# Substitutions in a minibinder against a Chloroflexota STAS/SEC14 domain

The target is a STAS/SEC14 domain-containing protein from Chloroflexota, and the sequence shown may be one domain of it.

Target sequence: MTVTLTPTSLPYVYRMNWDANPDENDVRLAFIQIEERLNNSQKPVDIIVDITSNPRFPMRTTINGAARVNQHSMMGDWVVIGGNRAAQLIARSMNLFGKNNIYWYQTETEAFNHFEQNRKADGIR

The site comprises the target's Asn54–Pro58 loop, the neighboring Asp23 and Glu24, and two helical stretches. One stretch carries Met59, Arg60 and Ile63. The other runs from Arg85 to Leu96 and leads into Phe97.

Starting binder: MEEDFDDDDDEEDTYMSSDNVDFEAFESDIKKAIKKFHKDGGSPEAPRYPFRKLRKIIKEFEKQ

Co-folded model of the target and the binder:
Amino acid sequence: MTVTLTPTSLPYVYRMNWDANPDENDVRLAFIQIEERLNNSQKPVDIIVDITSNPRFPMRTTINGAARVNQHSMMGDWVVIGGNRAAQLIARSMNLFGKNNIYWYQTETEAFNHFEQNRKADGIR
Amino acid sequence: MEEDFDDDDDEEDTYMSSDNVDFEAFESDIKKAIKKFHKDGGSPEAPRYPFRKLRKIIKEFEKQ
Repeated sequence: MTVTLTPTSLPYVYRMNWDANPDENDVRLAFIQIEERLNNSQKPVDIIVDITSNPRFPMRTTINGAARVNQHSMMGDWVVIGGNRAAQLIARSMNLFGKNNIYWYQTETEAFNHFEQNRKADGIR
Repeated sequence: MEEDFDDDDDEEDTYMSSDNVDFEAFESDIKKAIKKFHKDGGSPEAPRYPFRKLRKIIKEFEKQ
């Protein structure tokens, strides 16, 4: 069981797909992959966080990874799909680290609309 | 760098899901994450001791 990072049809938008039971190493590796994308990007990178599997996951590892990655100047928006209470608690707490860039939607269609609407409005993003 | 005896680096992580949220463990984990964040340089927009806000967030979730 893993956490995987895959490209989407939108440039600079990646899907972070969470399996049901990732361990600490799975989570750390996924955040390292995000960080590598951020380090190599000259535009903001957006992440769709797919937790529709309703994962059971390591809290401290996830908090630490998210907080570190969210400091990066190229980190754009996090768009979360799914209703996992532990993940919602982390997301609400992430603004304690200075950014308020996490959005919640019920469906994948709404998540895609978020990125398409914002990118059309900005013209470049 | 040397670590404290009671640092949770030696402890296994707390696993949580939608059905099993341990708010006390979460509060501990997020406080440690905040300390580490500021030890690593922090951000001008991030308060160093946002623990009143953290308690408010936790209490809101406990009511659900």

This 64-residue minibinder, the initial reference, has an acidic N-terminal loop followed by two helices. All structures and binding effects described here are computed, and none is measured. Substitutions always refer to the binder.

## A33K and F37Y

Predicted binding after A33K and F37Y is better than that of the reference. In the first helix, Ala33 touches only target Phe97, whereas the longer Lys33 also packs against Ile63 and hydrogen-bonds to Asn64. Tyr37 stays on target Phe97 but leaves Gln71. Lysine's hydrocarbon stem and polar tip plausibly suit this mixed surface, although neither substitution is tested alone. This mutant becomes the reference.

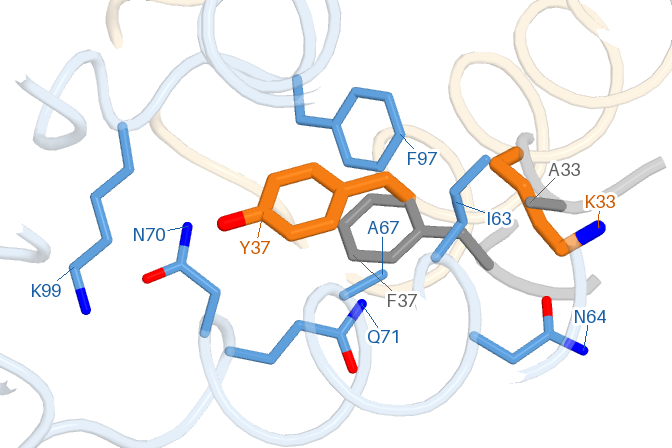
A33K and F37Y near target Ile63, Asn64, Gln71 and Phe97, with old side chains gray, new ones orange and target residues blue. Throughout, dashed lines are the polar contacts of just the one model drawn; only those that persist from model to model count as bonds in the text.

## V21I, D29I and P50A

Computationally, the mutant carrying V21I, D29I and P50A binds favorably compared with the reference. Loop residue Ile21 extends valine's contact with target Ala86 to Arg85 and Leu89. In the first helix, Ile29 trades aspartate's salt bridge to target Arg60 for packing against Arg60 and Ile63. Position 50 only grazes target Leu96 with either residue. Added nonpolar contact may explain the gain, and all three substitutions are carried forward.

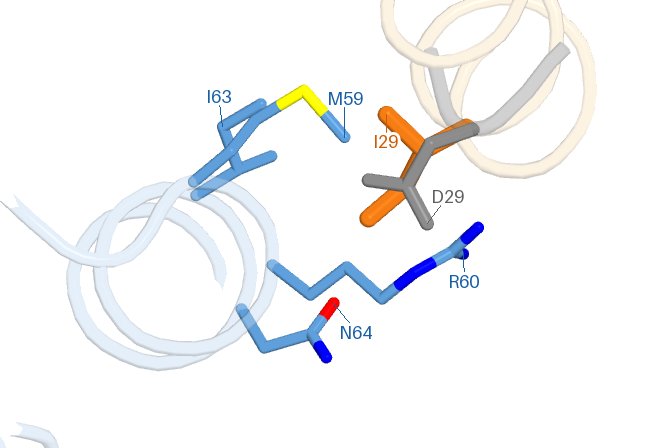
D29I beside target Met59, Arg60, Ile63 and Asn64.

## D6E, E11L and M16A

For D6E, E11L and M16A, predicted affinity shows no real departure from the reference, which is retained. Loop positions 6 and 11 make little or no target contact before or after. Ala16 loses methionine's packing on target Phe57, Ala86 and Ile90, but still touches Met59 and keeps the backbone hydrogen bond to Phe57. That bond may matter more than side-chain bulk.

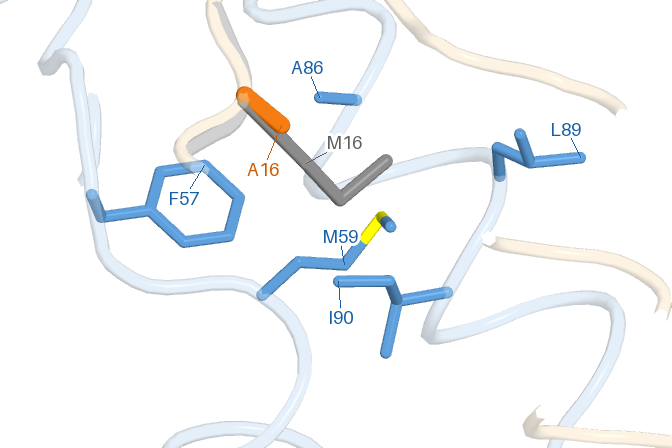
M16A among target Phe57, Met59, Ala86 and Ile90.

## S18Y and K53M

Modelled binding after S18Y and K53M is on par with the reference, and neither is kept. Loop residue Tyr18 loses serine's hydrogen bonds to target Asn54 and the Arg85 backbone, although its own backbone still bonds to Arg85. In the second helix, Met53 rests on target Leu96 as lysine does, suggesting that either hydrocarbon stem suffices.

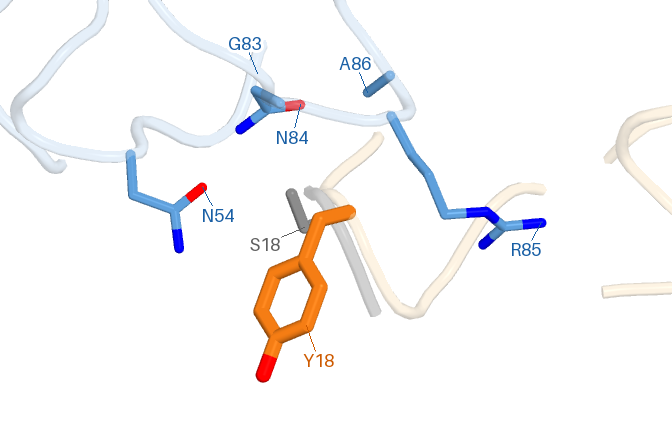
S18Y near target Asn54, Asn84 and Arg85.

## D13F, S17F and F61W

The mutant carrying D13F, S17F and F61W is computed to bind far less favorably than the reference and is discarded. It adopts no reliable bound arrangement, so its contacts cannot be assessed. In the reference, Asp13 hydrogen-bonds to the target backbone from Met59 to Thr61, which a phenylalanine side chain cannot do. Ser17 lies against target Arg56, and Phe61 against Gln88 and Leu89. Any of the three larger residues could be responsible.

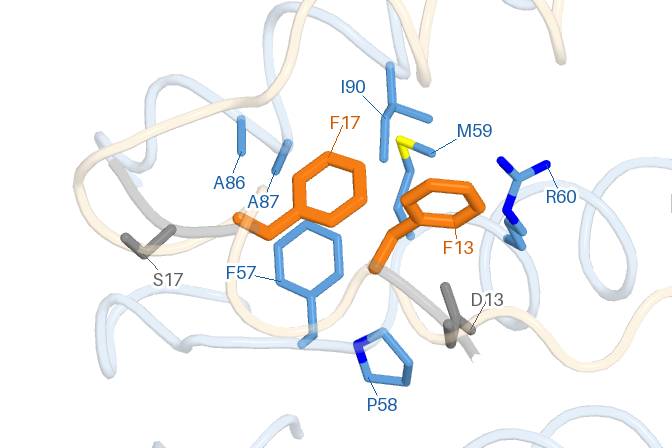
D13F and S17F, laid onto the reference pose, near target Phe57, Pro58, Met59, Arg60 and Ala86.

## M1N, D13E, M16L and F26V

With M1N, D13E, M16L and F26V, predicted affinity improves over the reference. Position 1 remains free of steady contact. Glu13 preserves aspartate's hydrogen bonds to target Thr61 and the Met59–Thr61 backbone. Leu16 keeps target Phe57, Met59 and Ala86 but loses Ile90. In the first helix, Val26 retains target Met59 and Leu89 while giving up Ile63, Ile90 and Ser93.

Elsewhere, the backbone of binder Glu12 bonds to target Arg60, binder Ala25 reaches Met59, and binder Ile58 reaches Leu89. The smaller valine may let the helices settle closer, but its effect is not isolated. This mutant becomes the reference.

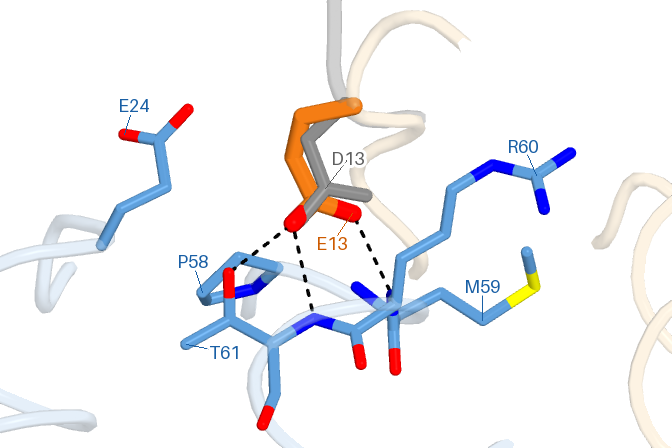
D13E beside target Glu24, Pro58, Met59, Arg60 and Thr61.

## I29V and Y37H

Predicted binding after I29V and Y37H matches that of the reference, which stays in place. Val29 covers target Met59, Arg60 and Ile63 as isoleucine does. His37 still packs on target Phe97 and hydrogen-bonds to its backbone, replacing tyrosine's bond to the Gly98 backbone. Both replacements appear to preserve the relevant chemistry.

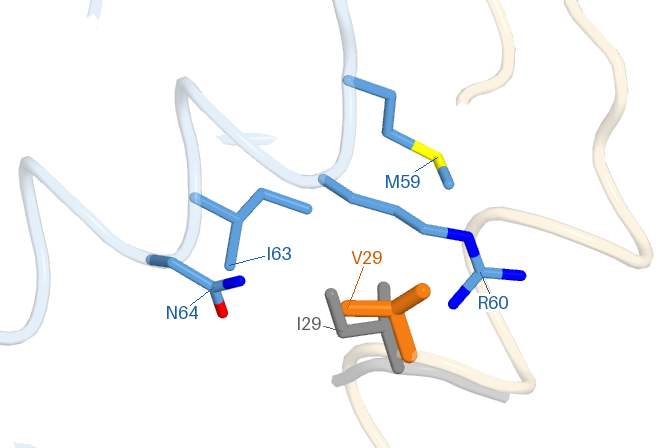
I29V beside target Met59, Arg60 and Ile63.

## E11W, Y15Q and I30L

In the calculations, the mutant with E11W, Y15Q and I30L binds much less favorably than the reference and is rejected. Trp11 lacks the salt bridge that Glu11 makes to target Arg60 in this reference. Loop residue Tyr15 lies across target Asp23, Arg56, Phe57 and Pro58, a surface that glutamine only brushes. Leu30 keeps isoleucine's contacts with target Ile63, Ser93 and Phe97. Loss of the broad aromatic ring is a plausible cause, though the other substitutions may contribute.

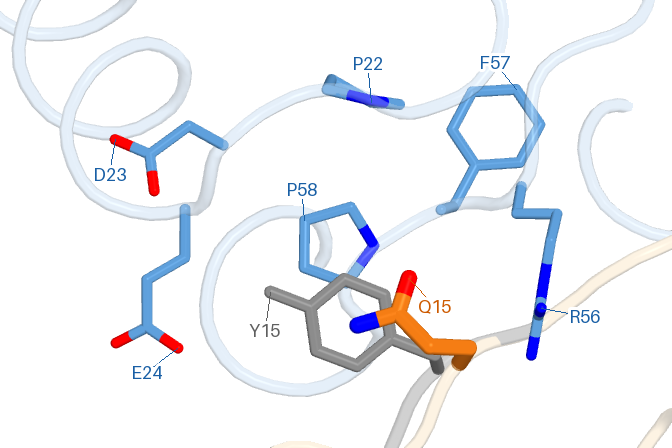
Y15Q near target Asp23, Arg56, Phe57 and Pro58.

## F5E and T14V

F5E with T14V gives a large decline in predicted affinity, and the reference stands. Position 5 has no steady contact in either form. Val14 keeps the backbone hydrogen bond to target Met59 but loses threonine's packing there, and binder Leu16 and Ala25 lose contact with Phe57 and Met59, respectively. The threonine hydroxyl may help shape the loop, but the contacts do not readily explain so large an effect.

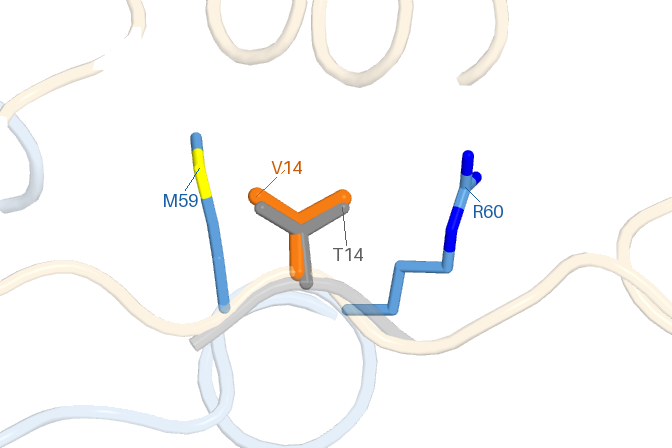
T14V beside target Met59 and Arg60.

## E11Q, A25F, I29E and I34Y

Modelled binding after E11Q, A25F, I29E and I34Y is far worse than that of the reference, so none is kept. Gln11 forfeits the salt bridge to target Arg60, while Phe25 touches Met59 just as alanine does. Glu29 loses target Ile63 without forming a salt bridge to Arg60, and Tyr34 keeps Phe97 but loses Leu96. The first helix may fit the nonpolar surface less well with these charged or bulky residues.

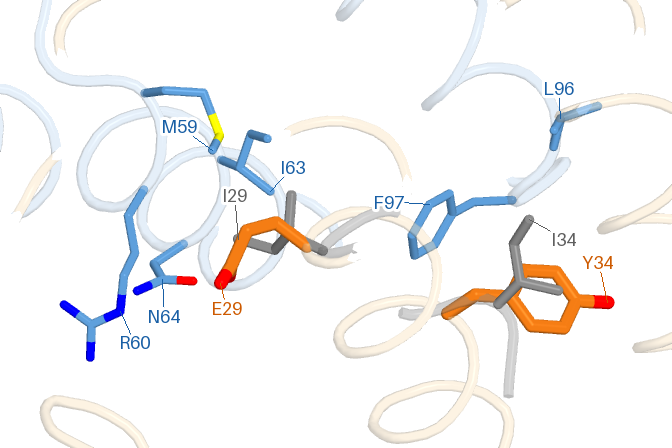
I29E and I34Y near target Arg60, Ile63, Leu96 and Phe97.

## E13Q and I29V

Computationally, the mutant carrying E13Q and I29V binds comparably to the reference and is not adopted. Gln13 replaces the like-charge approach to target Glu24 with a hydrogen bond, but loses the bond to the Thr61 backbone. These changes may offset each other. Val29 keeps target Arg60 and Ile63, although here it leaves Met59.

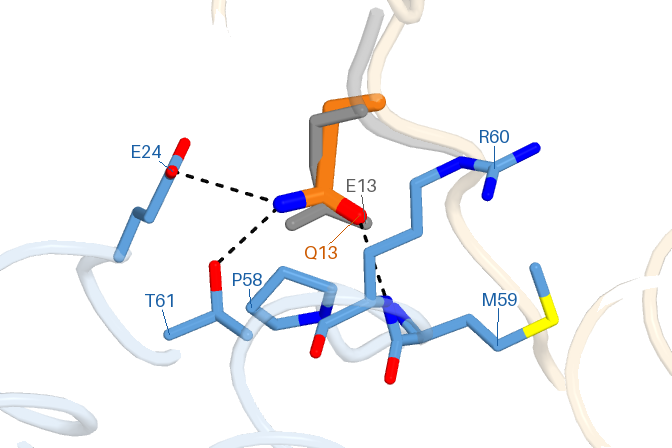
E13Q beside target Glu24, Met59, Arg60 and Thr61.

## E13Q and E60Q

For E13Q with E60Q, expected affinity declines from the reference, which is retained. Gln13 makes the same contacts as in the preceding mutant. In the second helix, Gln60 reduces glutamate's salt bridge with target Arg92 to a hydrogen bond. Because E13Q is tolerated alongside I29V, the lost charge pair is the likelier cause.

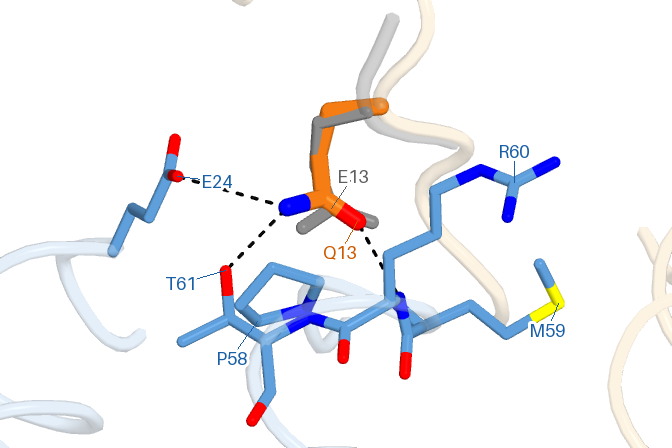
E13Q near target Glu24, Pro58, Arg60 and Thr61.

## S18I, I29Y and I58V

Predicted binding after S18I, I29Y and I58V is much weaker than that of the reference, and the mutant is dropped. Ile18 still touches target Asn84 but loses all hydrogen bonding to Arg85, including the bond from its own backbone that the tolerated Tyr18 preserves. Tyr29 contacts the same residues as isoleucine, and the shorter Val58 scarcely reaches target Leu89. The losses at positions 18 and 58 could both contribute.

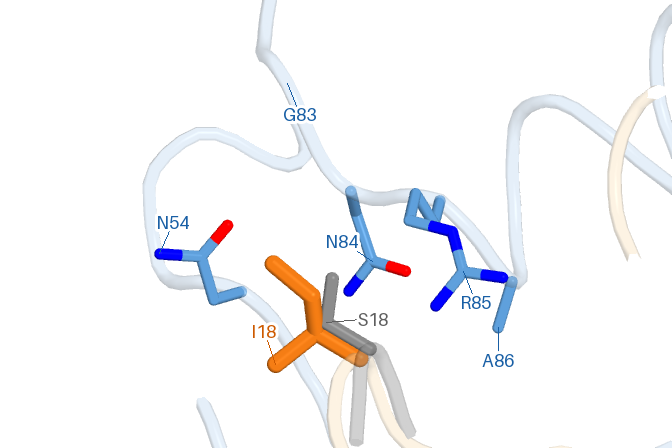
S18I near target Asn84, Arg85 and Ala86.

## I30W and I34M

The mutant carrying I30W and I34M is computed to bind far less favorably than the reference and is set aside. Trp30 adds target Met94 to isoleucine's contacts with Ile63, Ser93 and Phe97, while Met34 keeps Leu96 and Phe97. Binder Tyr37, however, loses its packing and hydrogen bond at target Gly98. The large indole may displace the first helix despite touching more of the target.

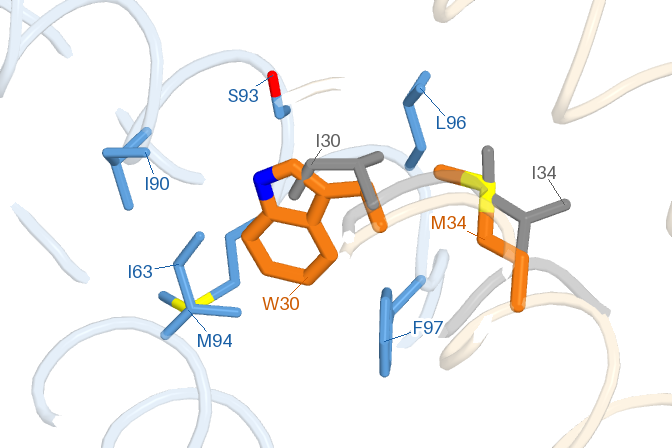
I30W and I34M among target Ile63, Ser93, Met94, Leu96 and Phe97.

## L16F and F61V

With L16F and F61V, predicted affinity falls below that of the reference, which is unchanged. Phe16 reaches the same target residues as leucine. In the second helix, Val61 keeps target Leu89 and packs on Arg85, but loses phenylalanine's contacts with Gln88 and Arg92. Reduced coverage of this target helix may explain the decline, although crowding by Phe16 is also possible.

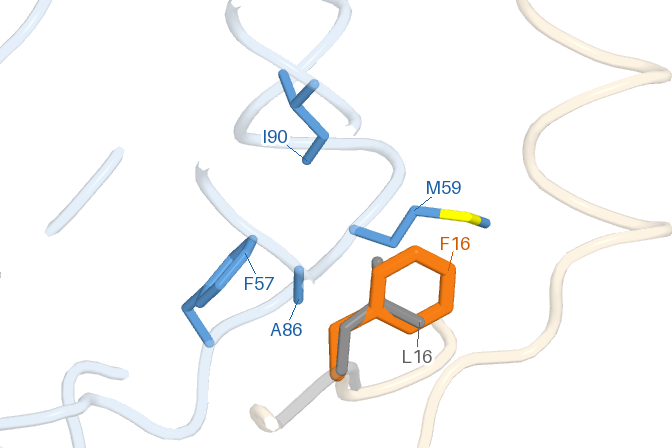
L16F among target Phe57, Met59, Ala86 and Ile90.

## S17I and F61H

Modelled binding after S17I and F61H is far worse than that of the reference, and the mutant is discarded. No dependable complex emerges. Isoleucine adds bulk where Ser17 meets target Arg56, and histidine adds polarity where Phe61 covers Gln88, Leu89 and Arg92. The D13F, S17F and F61W mutant alters both positions too, so their effects cannot be separated.

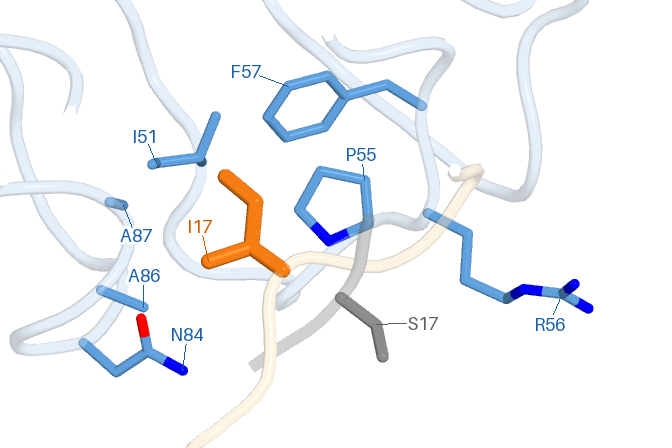
S17I near target Pro55, Arg56, Phe57 and Asn84.

## E13K and A25G

Computationally, the mutant carrying E13K and A25G binds about as well as the reference and does not replace it. Lys13 makes no steady contact, and Gly25 largely loses alanine's packing on target Met59. Binder Glu12 moves in to contact target Glu24 and Pro58 and hydrogen-bond to the Met59 backbone. This neighboring acid probably compensates by taking over part of Glu13's role.

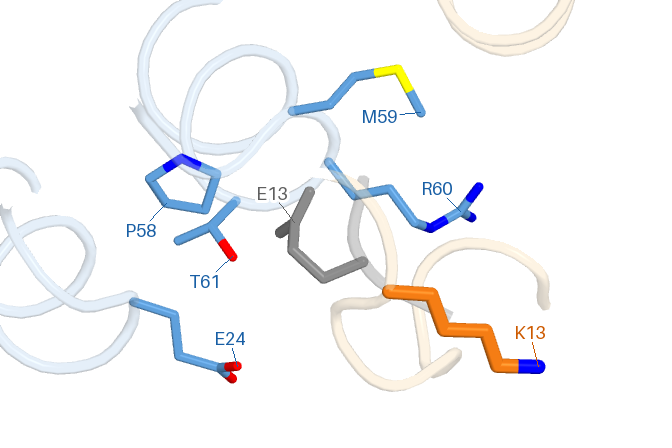
E13K near target Glu24, Pro58, Met59, Arg60 and Thr61.

## The resulting design

The best design overall carries M1N, D13E, M16L, V21I, F26V, D29I, A33K, F37Y and P50A. It is predicted to bind far better than the starting binder, with a confidently modelled interface.

Final binder: NEEDFDDDDDEEETYLSSDNIDFEAVESIIKKKIKKYHKDGGSPEAPRYAFRKLRKIIKEFEKQ

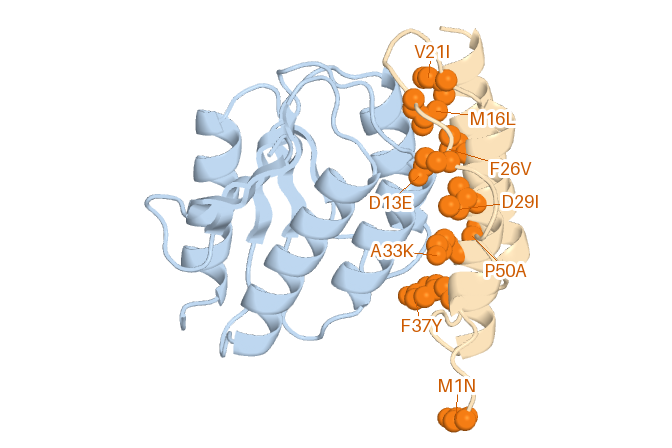
The whole final complex, with the target pale blue, the binder pale orange and side chains that differ from the start as orange spheres.

## What the predictions favor at this site

Most substitutions are tested in groups, so these preferences are inferences. In the binder loop, the predictions favor backbone pairing of positions 14 and 16 with target Met59 and Phe57, together with threonine at 14 and an aromatic ring at 15. An acid or amide at 13 can bond to the target backbone around Arg60, and a neighboring acid can stand in. Position 16 accepts alanine, methionine or leucine. Serine at 17 and a backbone bond from 18 to target Arg85 appear worth preserving.

Along and just before the first helix, the predictions favor isoleucine or valine at 21, 26, 29, 30 and 34, covering target Ala86, Leu89, Met59, Ile63, Leu96 and Phe97. Lys33 reaches target Asn64, and a polar aromatic residue at 37 meets Phe97. On the second helix, they favor Ile58 against target Leu89, an acid at 60 paired with Arg92, and phenylalanine at 61.

Changes to avoid, each found in mutants with weaker predicted binding, include bulky residues at 17, large aromatics at 25, 29, 30 or 34, loss of the Tyr15 ring, neutralization of Glu60 and replacement of Thr14 or Phe61.